The starting design is a 66-residue minibinder against a T9SS type A sorting domain-containing protein from a candidate division KSB1 bacterium.

Target sequence: MELQVKVTSNGQIVYDTHYVEEGFNKASAPVAEESSSLPEVFSLSQNYPNPFNRSAQSSQQNLATSIRFGLPEATQVQLVIFDLMGREVQRLADQPMTAGYHEMTWDGKDQAGRLAPAGVYFYQIIAGDFREWKKLAVVR

Starting binder sequence: SHFIPRFTLGIDLTTGEVIIKANYPPTEEERNFFSAQKKRFSQAKTLEEAKKSIDMFAILLRVLLQ

Modelled complex:
Amino acid sequence: MELQVKVTSNGQIVYDTHYVEEGFNKASAPVAEESSSLPEVFSLSQNYPNPFNRSAQSSQQNLATSIRFGLPEATQVQLVIFDLMGREVQRLADQPMTAGYHEMTWDGKDQAGRLAPAGVYFYQIIAGDFREWKKLAVVR
Amino acid sequence: SHFIPRFTLGIDLTTGEVIIKANYPPTEEERNFFSAQKKRFSQAKTLEEAKKSIDMFAILLRVLLQ
């Protein structure tokens, strides 16, 4: 992806930059294997199920969606769901966590207990210097 | 050779106008994302605020497209 950005003020360009896709060879963990040993790297997995079908009417095929992550060492973790506006919808973790593989779940509700509307959401982990974003989809 | 960016973002700090263009028709998901981002950008009054929002836009756009 390439994005060109220009900011103007009073008819003059005051900022001009662009972003280039770093390349899509960004590998996840070299081995997609869960074991009893500690993770070798920090990681954030795609949520499952995705899309997340959160319907009050159906057989409720999904009560929650799972987000897994790996910590090679004990780390302070923040795991947050955001809407397309960048507003916090739900905070799934904000605590120190031990080394290992972890799983948090989201039931599709915001912090007020309301069902999040169908659409695209982003989730972010912050674990020390490790920061990663992924998208999830809520459908009905 | 000649390069044409896939997306362009223009922000006018004086008028509050925000223009996001794609080199080809955007998907519904992309359109919804652009609409949400235009609303957020229109709140930026300084270059510093705009730069923070631009960095977040670039990150999230990359995530949206994967």

All structures and outcomes are computed rather than measured, with effects on binding inferred from how well each predicted complex fits together.

The binder's first strand pairs with a target strand, with binder Phe7, Leu9 and Ile11 forming backbone hydrogen bonds to target Glu2, Gln4, Lys6 and Thr8. Its first helix lies against the target loop carrying Leu84 and Met85, and binder Glu29 forms a salt bridge with target Lys135. The second helix spans two largely hydrophobic target patches, one comprising Leu3, Val5, Val7, Tyr15 and Tyr19, the other centred on Phe122 and Trp133. Each variant is made from, and compared with, the best design so far, termed the baseline.

The first variant, D12E with F33A, ranks lower than the starting design. On the binder strand, Glu12 keeps the hydrogen bond to target Thr8 and also reaches the backbone of target Asn10 and Gly11. In the first helix, however, alanine gives up the contact that Phe33 makes with target Phe122. The lost aromatic packing may outweigh the added polar contacts, although the two effects are not separated.

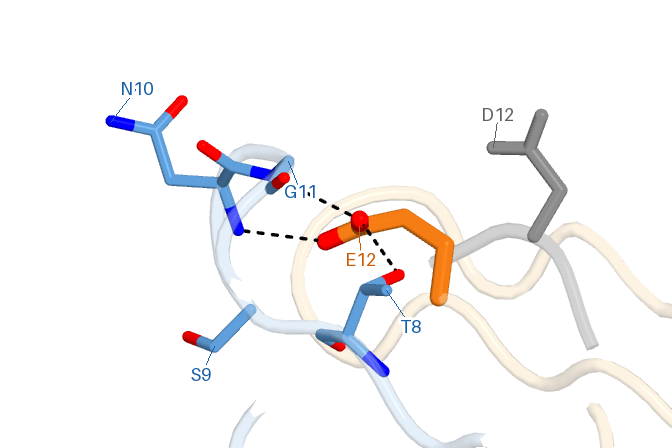
D12E beside target Thr8, Ser9, Asn10 and Gly11, with the old side chain in gray, the new one in orange and target residues in blue. Dashes in these pictures mark polar contacts in a single prediction; the discussion ignores those that don't recur across predictions.

Combining I59L and L61F makes the modelled interface deteriorate sharply. In the baseline's second helix, Ile59 rests on target Trp133 and Leu61 on target Met1. The variant cannot be placed reliably on the target, so its contacts are unknown. Keeping both positions hydrophobic is evidently not sufficient.

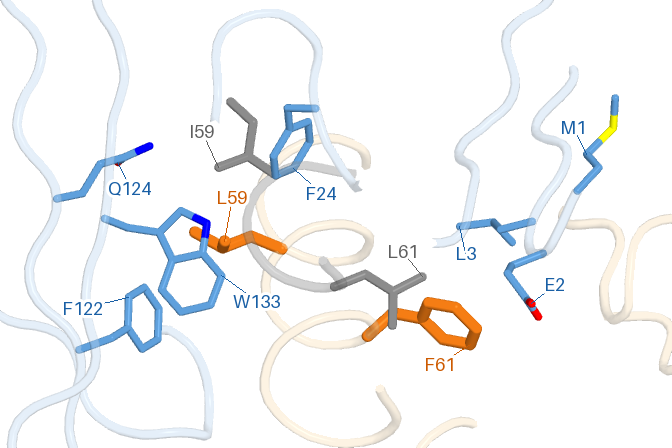
I59L and L61F among target residues including Met1, Leu3, Phe122 and Trp133.

With I11L, the ranking is essentially unchanged. Leucine preserves this strand position's backbone hydrogen bonds to target Lys6 and Thr8, but neither it nor binder Leu47 now lies against target Val7. New contacts from binder Lys52 to target Gln78 and Ile126 may compensate. The baseline keeps Ile11.

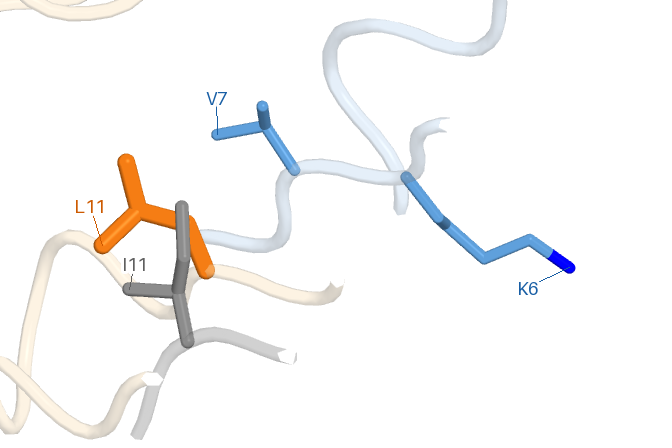
I11L next to target Lys6 and Val7.

The variant carrying M56F and V63G ranks far lower. Both sites are in the second helix, where Met56 contacts target Trp133 and Val63 nestles among target Phe122, Trp133, Lys134 and Lys135. No dependable binding arrangement is predicted for the variant. Glycine removes a side chain and tends to destabilise helices, while phenylalanine adds rigid bulk, so either mutation could be responsible.

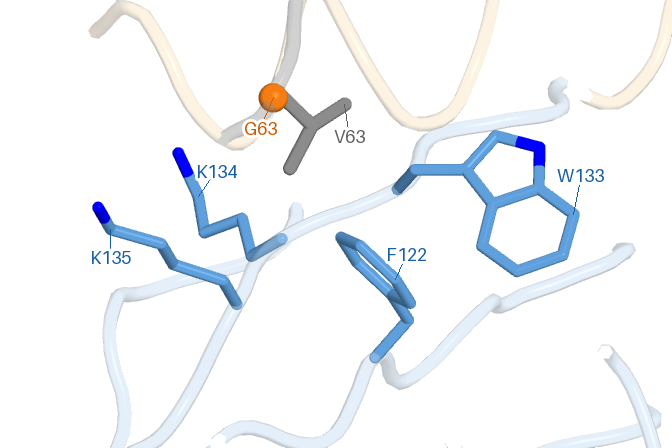
V63G near target Phe122, Trp133, Lys134 and Lys135, with the variant superimposed on the earlier design's pose.

The modelled interface deteriorates with D12L. Binder Asp12 hydrogen-bonds to target Thr8, whereas leucine only grazes it. Although binder Leu13 gains a contact with target Ser9, this end of the strand appears poorly suited to a nonpolar side chain at position 12.

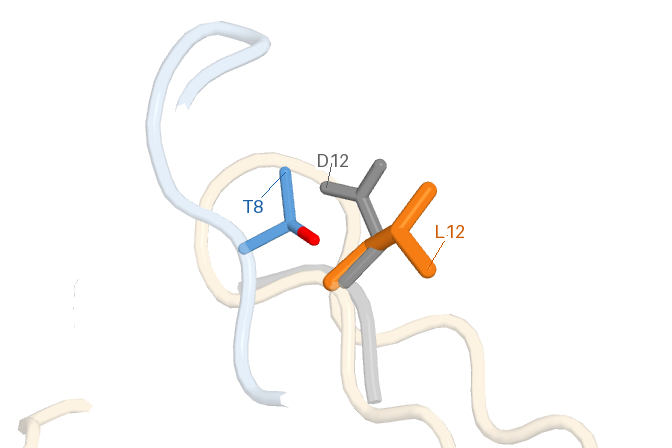
D12L beside target Thr8.

G10E ranks higher and becomes the baseline. Gly10, within the binder's pairing strand, hardly reaches target Lys6, but glutamate lies against it. Glutamate favours a strand more than glycine does and complements the lysine's charge, either of which could help, though no salt bridge is seen. Binder Leu47 also gains a contact with target Val14. The hydrogen bond from binder Asp12 to target Thr8 disappears, suggesting that it is dispensable here.

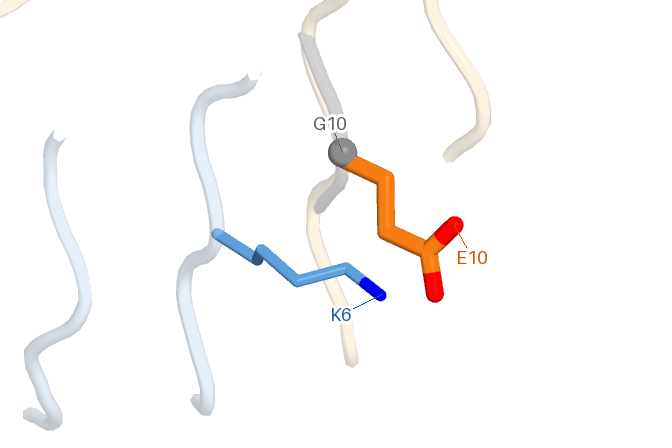
G10E alongside target Lys6.

When T27P and L60M are introduced together, the modelled interface improves, and both are carried forward. Binder loop position 27 has no persistent target contact before or after, though proline could stiffen the approach to the first helix. In the second helix, Leu60 contacts target Phe122 and Trp133, while the more flexible methionine contacts target Leu84, Gly86 and Phe122. Binder Met56 additionally reaches target Phe82 and Gly86, and binder Arg40 hydrogen-bonds to the backbone of target Met85. This comparison does not show which mutation matters.

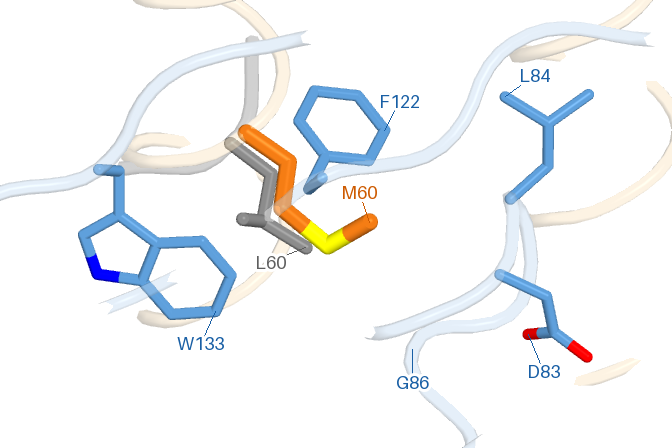
L60M amid target Asp83, Leu84, Gly86, Phe122 and Trp133.

Pairing F7I with L65A gives a variant that ranks much lower. Ile7 retains the strand's backbone bonds and its contacts with target Met1 and Leu3, and Ala65, at the end of the second helix, still touches target Met1. Elsewhere, the backbone bond to target Glu2 passes from binder Arg6 to Pro5, and binder Phe33 loses target Phe122. The smaller side chains may fill the space around the target's N terminus less well.

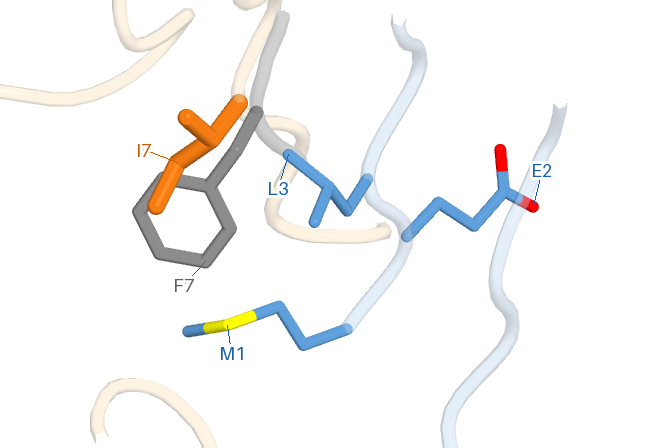
F7I with target Met1, Glu2 and Leu3.

F3M together with L65Y causes a large deterioration in the modelled interface. Phe3, in the binder's N-terminal loop, contacts target Glu2, and Leu65 contacts target Met1, but neither replacement holds a lasting contact. Binder Phe7 also loses target Leu3, and a new salt bridge from binder Arg6 to target Glu2 does not rescue the variant. Leu65 is replaced in both this variant and the preceding one, which suggests, without proving, that it matters.

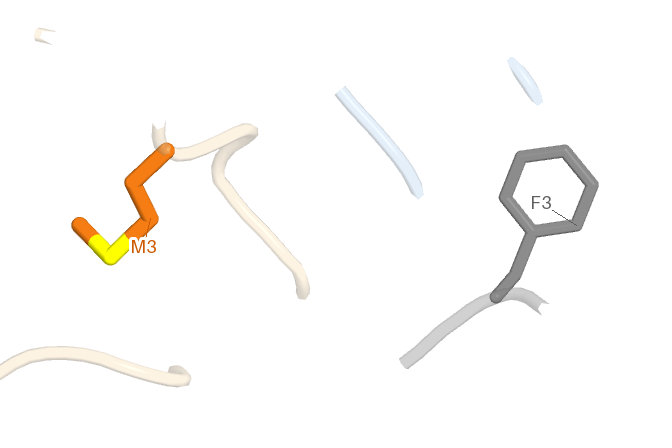
F3M, with the old binder superimposed on the new pose and no target residue near enough to draw.

The combination of D12S and I54V ranks lower. Serine, like the baseline's aspartate, only brushes target Thr8. In the second helix, Ile54 sits against target Val5, Tyr15 and Tyr19, and the shorter valine no longer reaches Tyr15. Binder Met56 also loses target Phe82 and Gly86. Reduced hydrophobic packing is a plausible cause, but a contribution from Ser12 cannot be excluded.

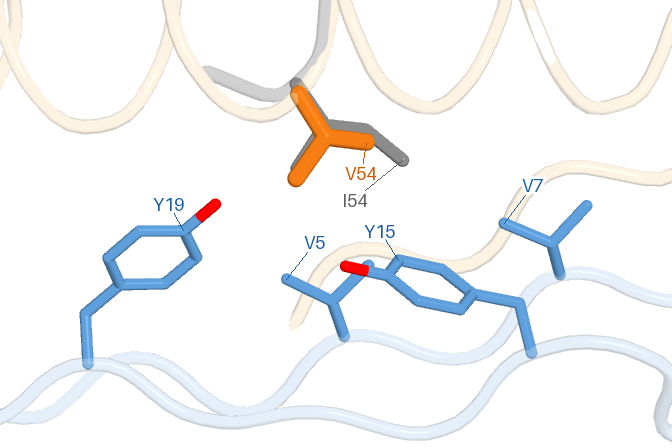
I54V facing target Val5, Val7, Tyr15 and Tyr19.

P5K leaves the ranking about where it was and is not adopted. Pro5, in the binder's N-terminal loop, rests on target Gln4. Lysine instead takes over binder Arg6's backbone bond to target Glu2, while Arg6 forms a salt bridge with that glutamate. Binder Phe7 loses target Leu3, and the gains and losses appear to balance.

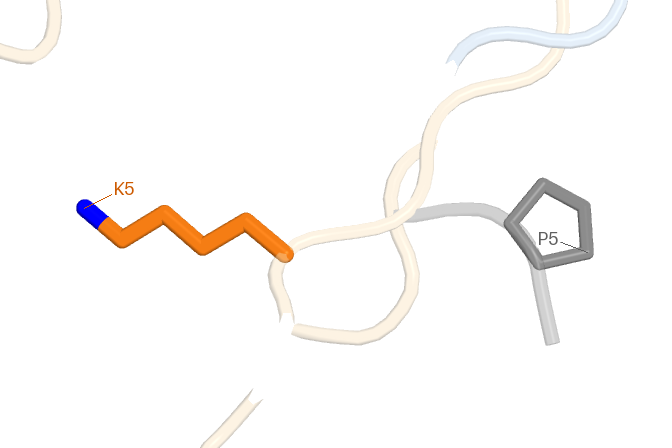
P5K, with the old binder overlaid on the new pose and no target residue within drawing range.

The single mutation A36N ranks far lower. In the first helix, both alanine and asparagine lie against target Leu84 and Met85, so the contacts alone do not explain the drop. A likely reading is that a larger, polar amide is costly to bury against these nonpolar side chains, where a methyl group fits easily.

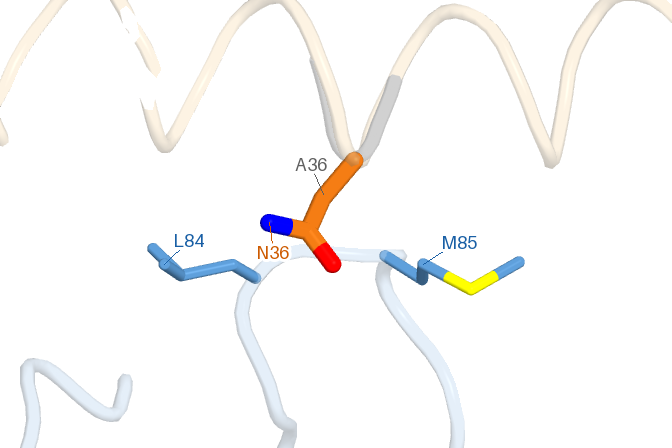
A36N against target Leu84 and Met85.

With Q37W, the modelled interface improves, and the variant becomes the baseline. Tryptophan keeps the hydrogen bond that Gln37 makes from the first helix to the backbone of target Leu84, and adds packing against target Met85. An indole offers both a hydrogen-bond donor and a broad nonpolar face, which probably suits this loop's mix of available backbone and hydrophobic side chains. Binder Arg40 also gains a hydrogen bond to the backbone of target Gly86.

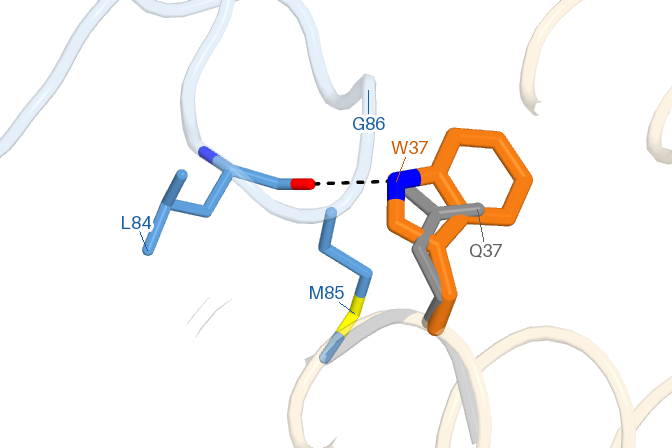
Q37W beside target Leu84, Met85 and Gly86.

K51F ranks lower than this baseline. Lysine and phenylalanine at this second-helix position both contact target Tyr15, but binder Leu47, a helical turn away, loses its own contact with that tyrosine. The ring may disturb packing that the flexible lysine chain accommodates.

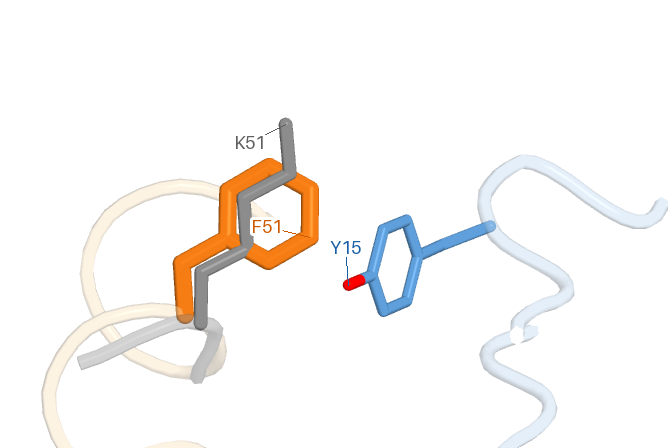
K51F next to target Tyr15.

Introducing L9D makes the modelled interface deteriorate. Aspartate keeps the strand's backbone bonds to target Gln4 and Lys6 and still touches target Val5, so no lost contact accounts for the result. The penalty probably comes from placing a charged group against a valine that leucine covers with hydrocarbon.

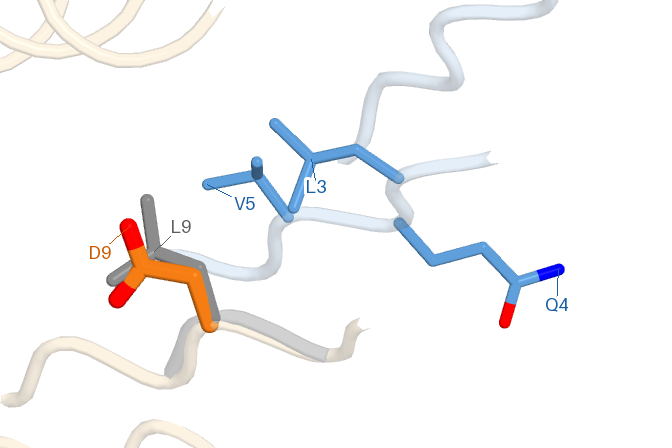
L9D alongside target Leu3, Gln4 and Val5.

The variant with L9G and I11V ranks far lower. Backbone pairing survives at both strand positions, but Gly9 loses the packing against target Val5 and Val11 the packing against target Val7. Binder Leu13 also loses target Ser9. Because I11L gives up the Val7 contact at little net cost, glycine is the more likely cause, though it is not tested alone. Backbone bonds seem to need support from the side chains.

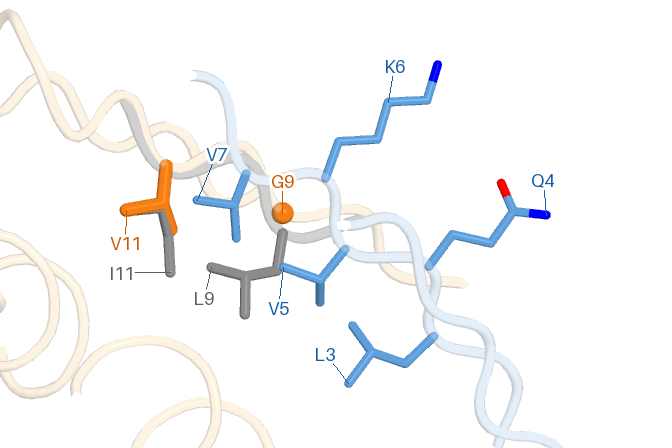
L9G and I11V along target Leu3, Gln4, Val5, Lys6 and Val7.

The modelled interface deteriorates markedly with M60F. Phenylalanine touches the same target residues as methionine does in the current baseline, namely Gly86, Phe122 and Trp133. However, binder Met56 loses target Phe82, and binder Leu13 loses target Ser9. These changes are modest for so large a drop, and the rigid ring may simply be too bulky for the site.

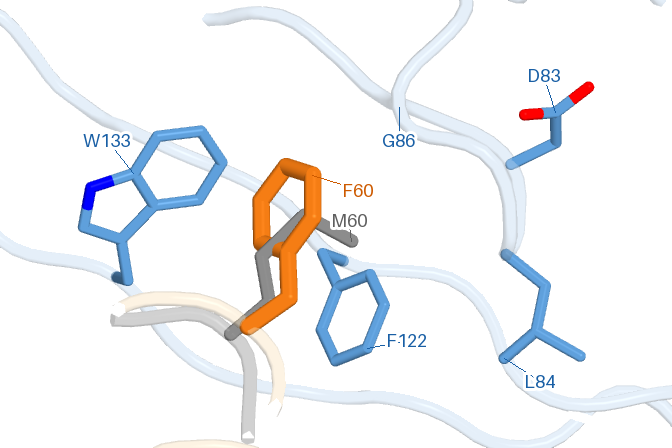
M60F among target Asp83, Leu84, Gly86, Phe122 and Trp133.

P5I yields a lower-ranking variant. As with lysine at this loop position, proline's contact with target Gln4 gives way to a backbone bond with target Glu2, and binder Phe7 loses target Leu3. Here, though, binder Arg6 surrenders its backbone bond without gaining a salt bridge, which may be why isoleucine is less well tolerated than lysine.

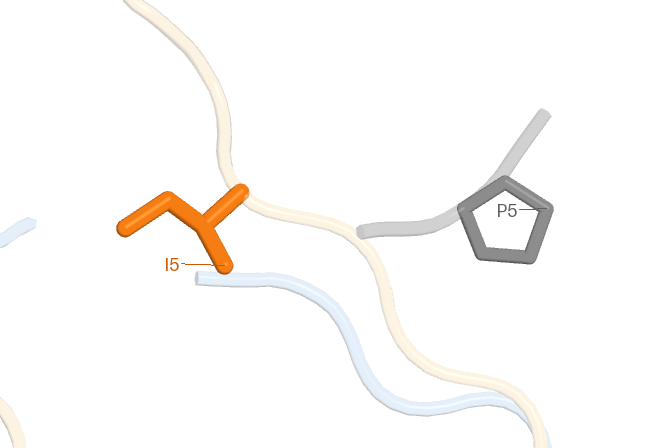
P5I, with the old binder placed on the new pose and no target residue close enough to show.

The reversion M60L ranks about level with the baseline, which keeps Met60. Leucine contacts target Phe122 and Trp133 but not Gly86. Binder Met56 loses target Phe82 and Gly86, and binder Arg40 no longer packs against target Met85. Those contacts thus seem to add little in this background, and the earlier gain from T27P with L60M cannot safely be credited to methionine.

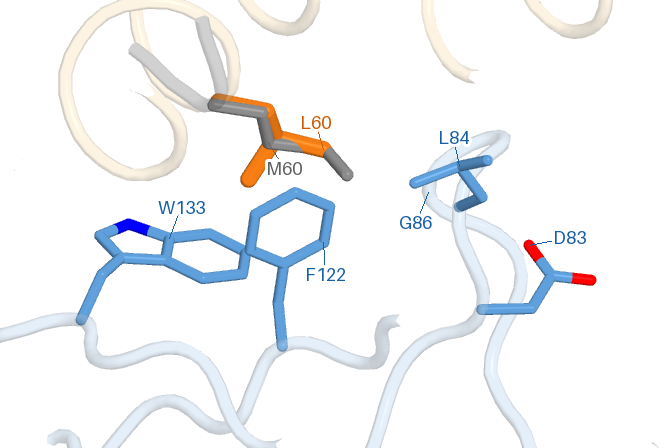
M60L among target Asp83, Leu84, Gly86, Phe122 and Trp133.

The best design overall carries G10E, T27P, Q37W and L60M. It ranks far higher than the starting design, and its interface is predicted with confidence.

Final binder sequence: SHFIPRFTLEIDLTTGEVIIKANYPPPEEERNFFSAWKKRFSQAKTLEEAKKSIDMFAIMLRVLLQ

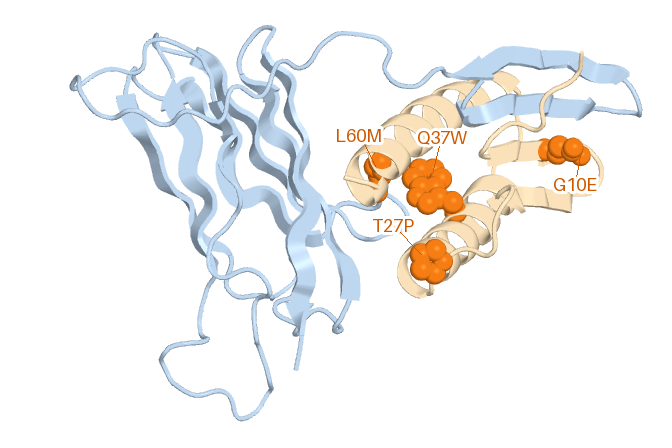
The whole final complex, with the target in pale blue, the binder in pale orange and side chains that differ from the start as orange spheres.

For this target, the predictions favour a binder strand that pairs with target Glu2 through Thr8 and backs its hydrogen bonds with nonpolar side chains. Binder Phe7, Leu9 and Ile11 cover target Leu3, Val5 and Val7, with leucine tolerated at position 11, and glutamate is preferred to glycine at position 10, beside target Lys6. At the target's Leu84 and Met85 loop, they favour a small alanine at binder position 36 and a tryptophan at 37 that can both pack and hydrogen-bond. Around target Phe122 and Trp133, methionine or leucine suits binder position 60. The best design also retains Phe33, Met56, Ile59 and Val63 there, and Ile54 against target Tyr15 and Tyr19, although the evidence for these comes only from paired mutations.

The predictions disfavour aspartate at binder position 9, asparagine at 36, leucine at 12, isoleucine at 5, and phenylalanine at 51 or 60, even though those last two sites face aromatic target residues. They also disfavour every tested combination that shrinks the hydrophobic side chain at binder position 7, 9, 33, 54, 63 or 65.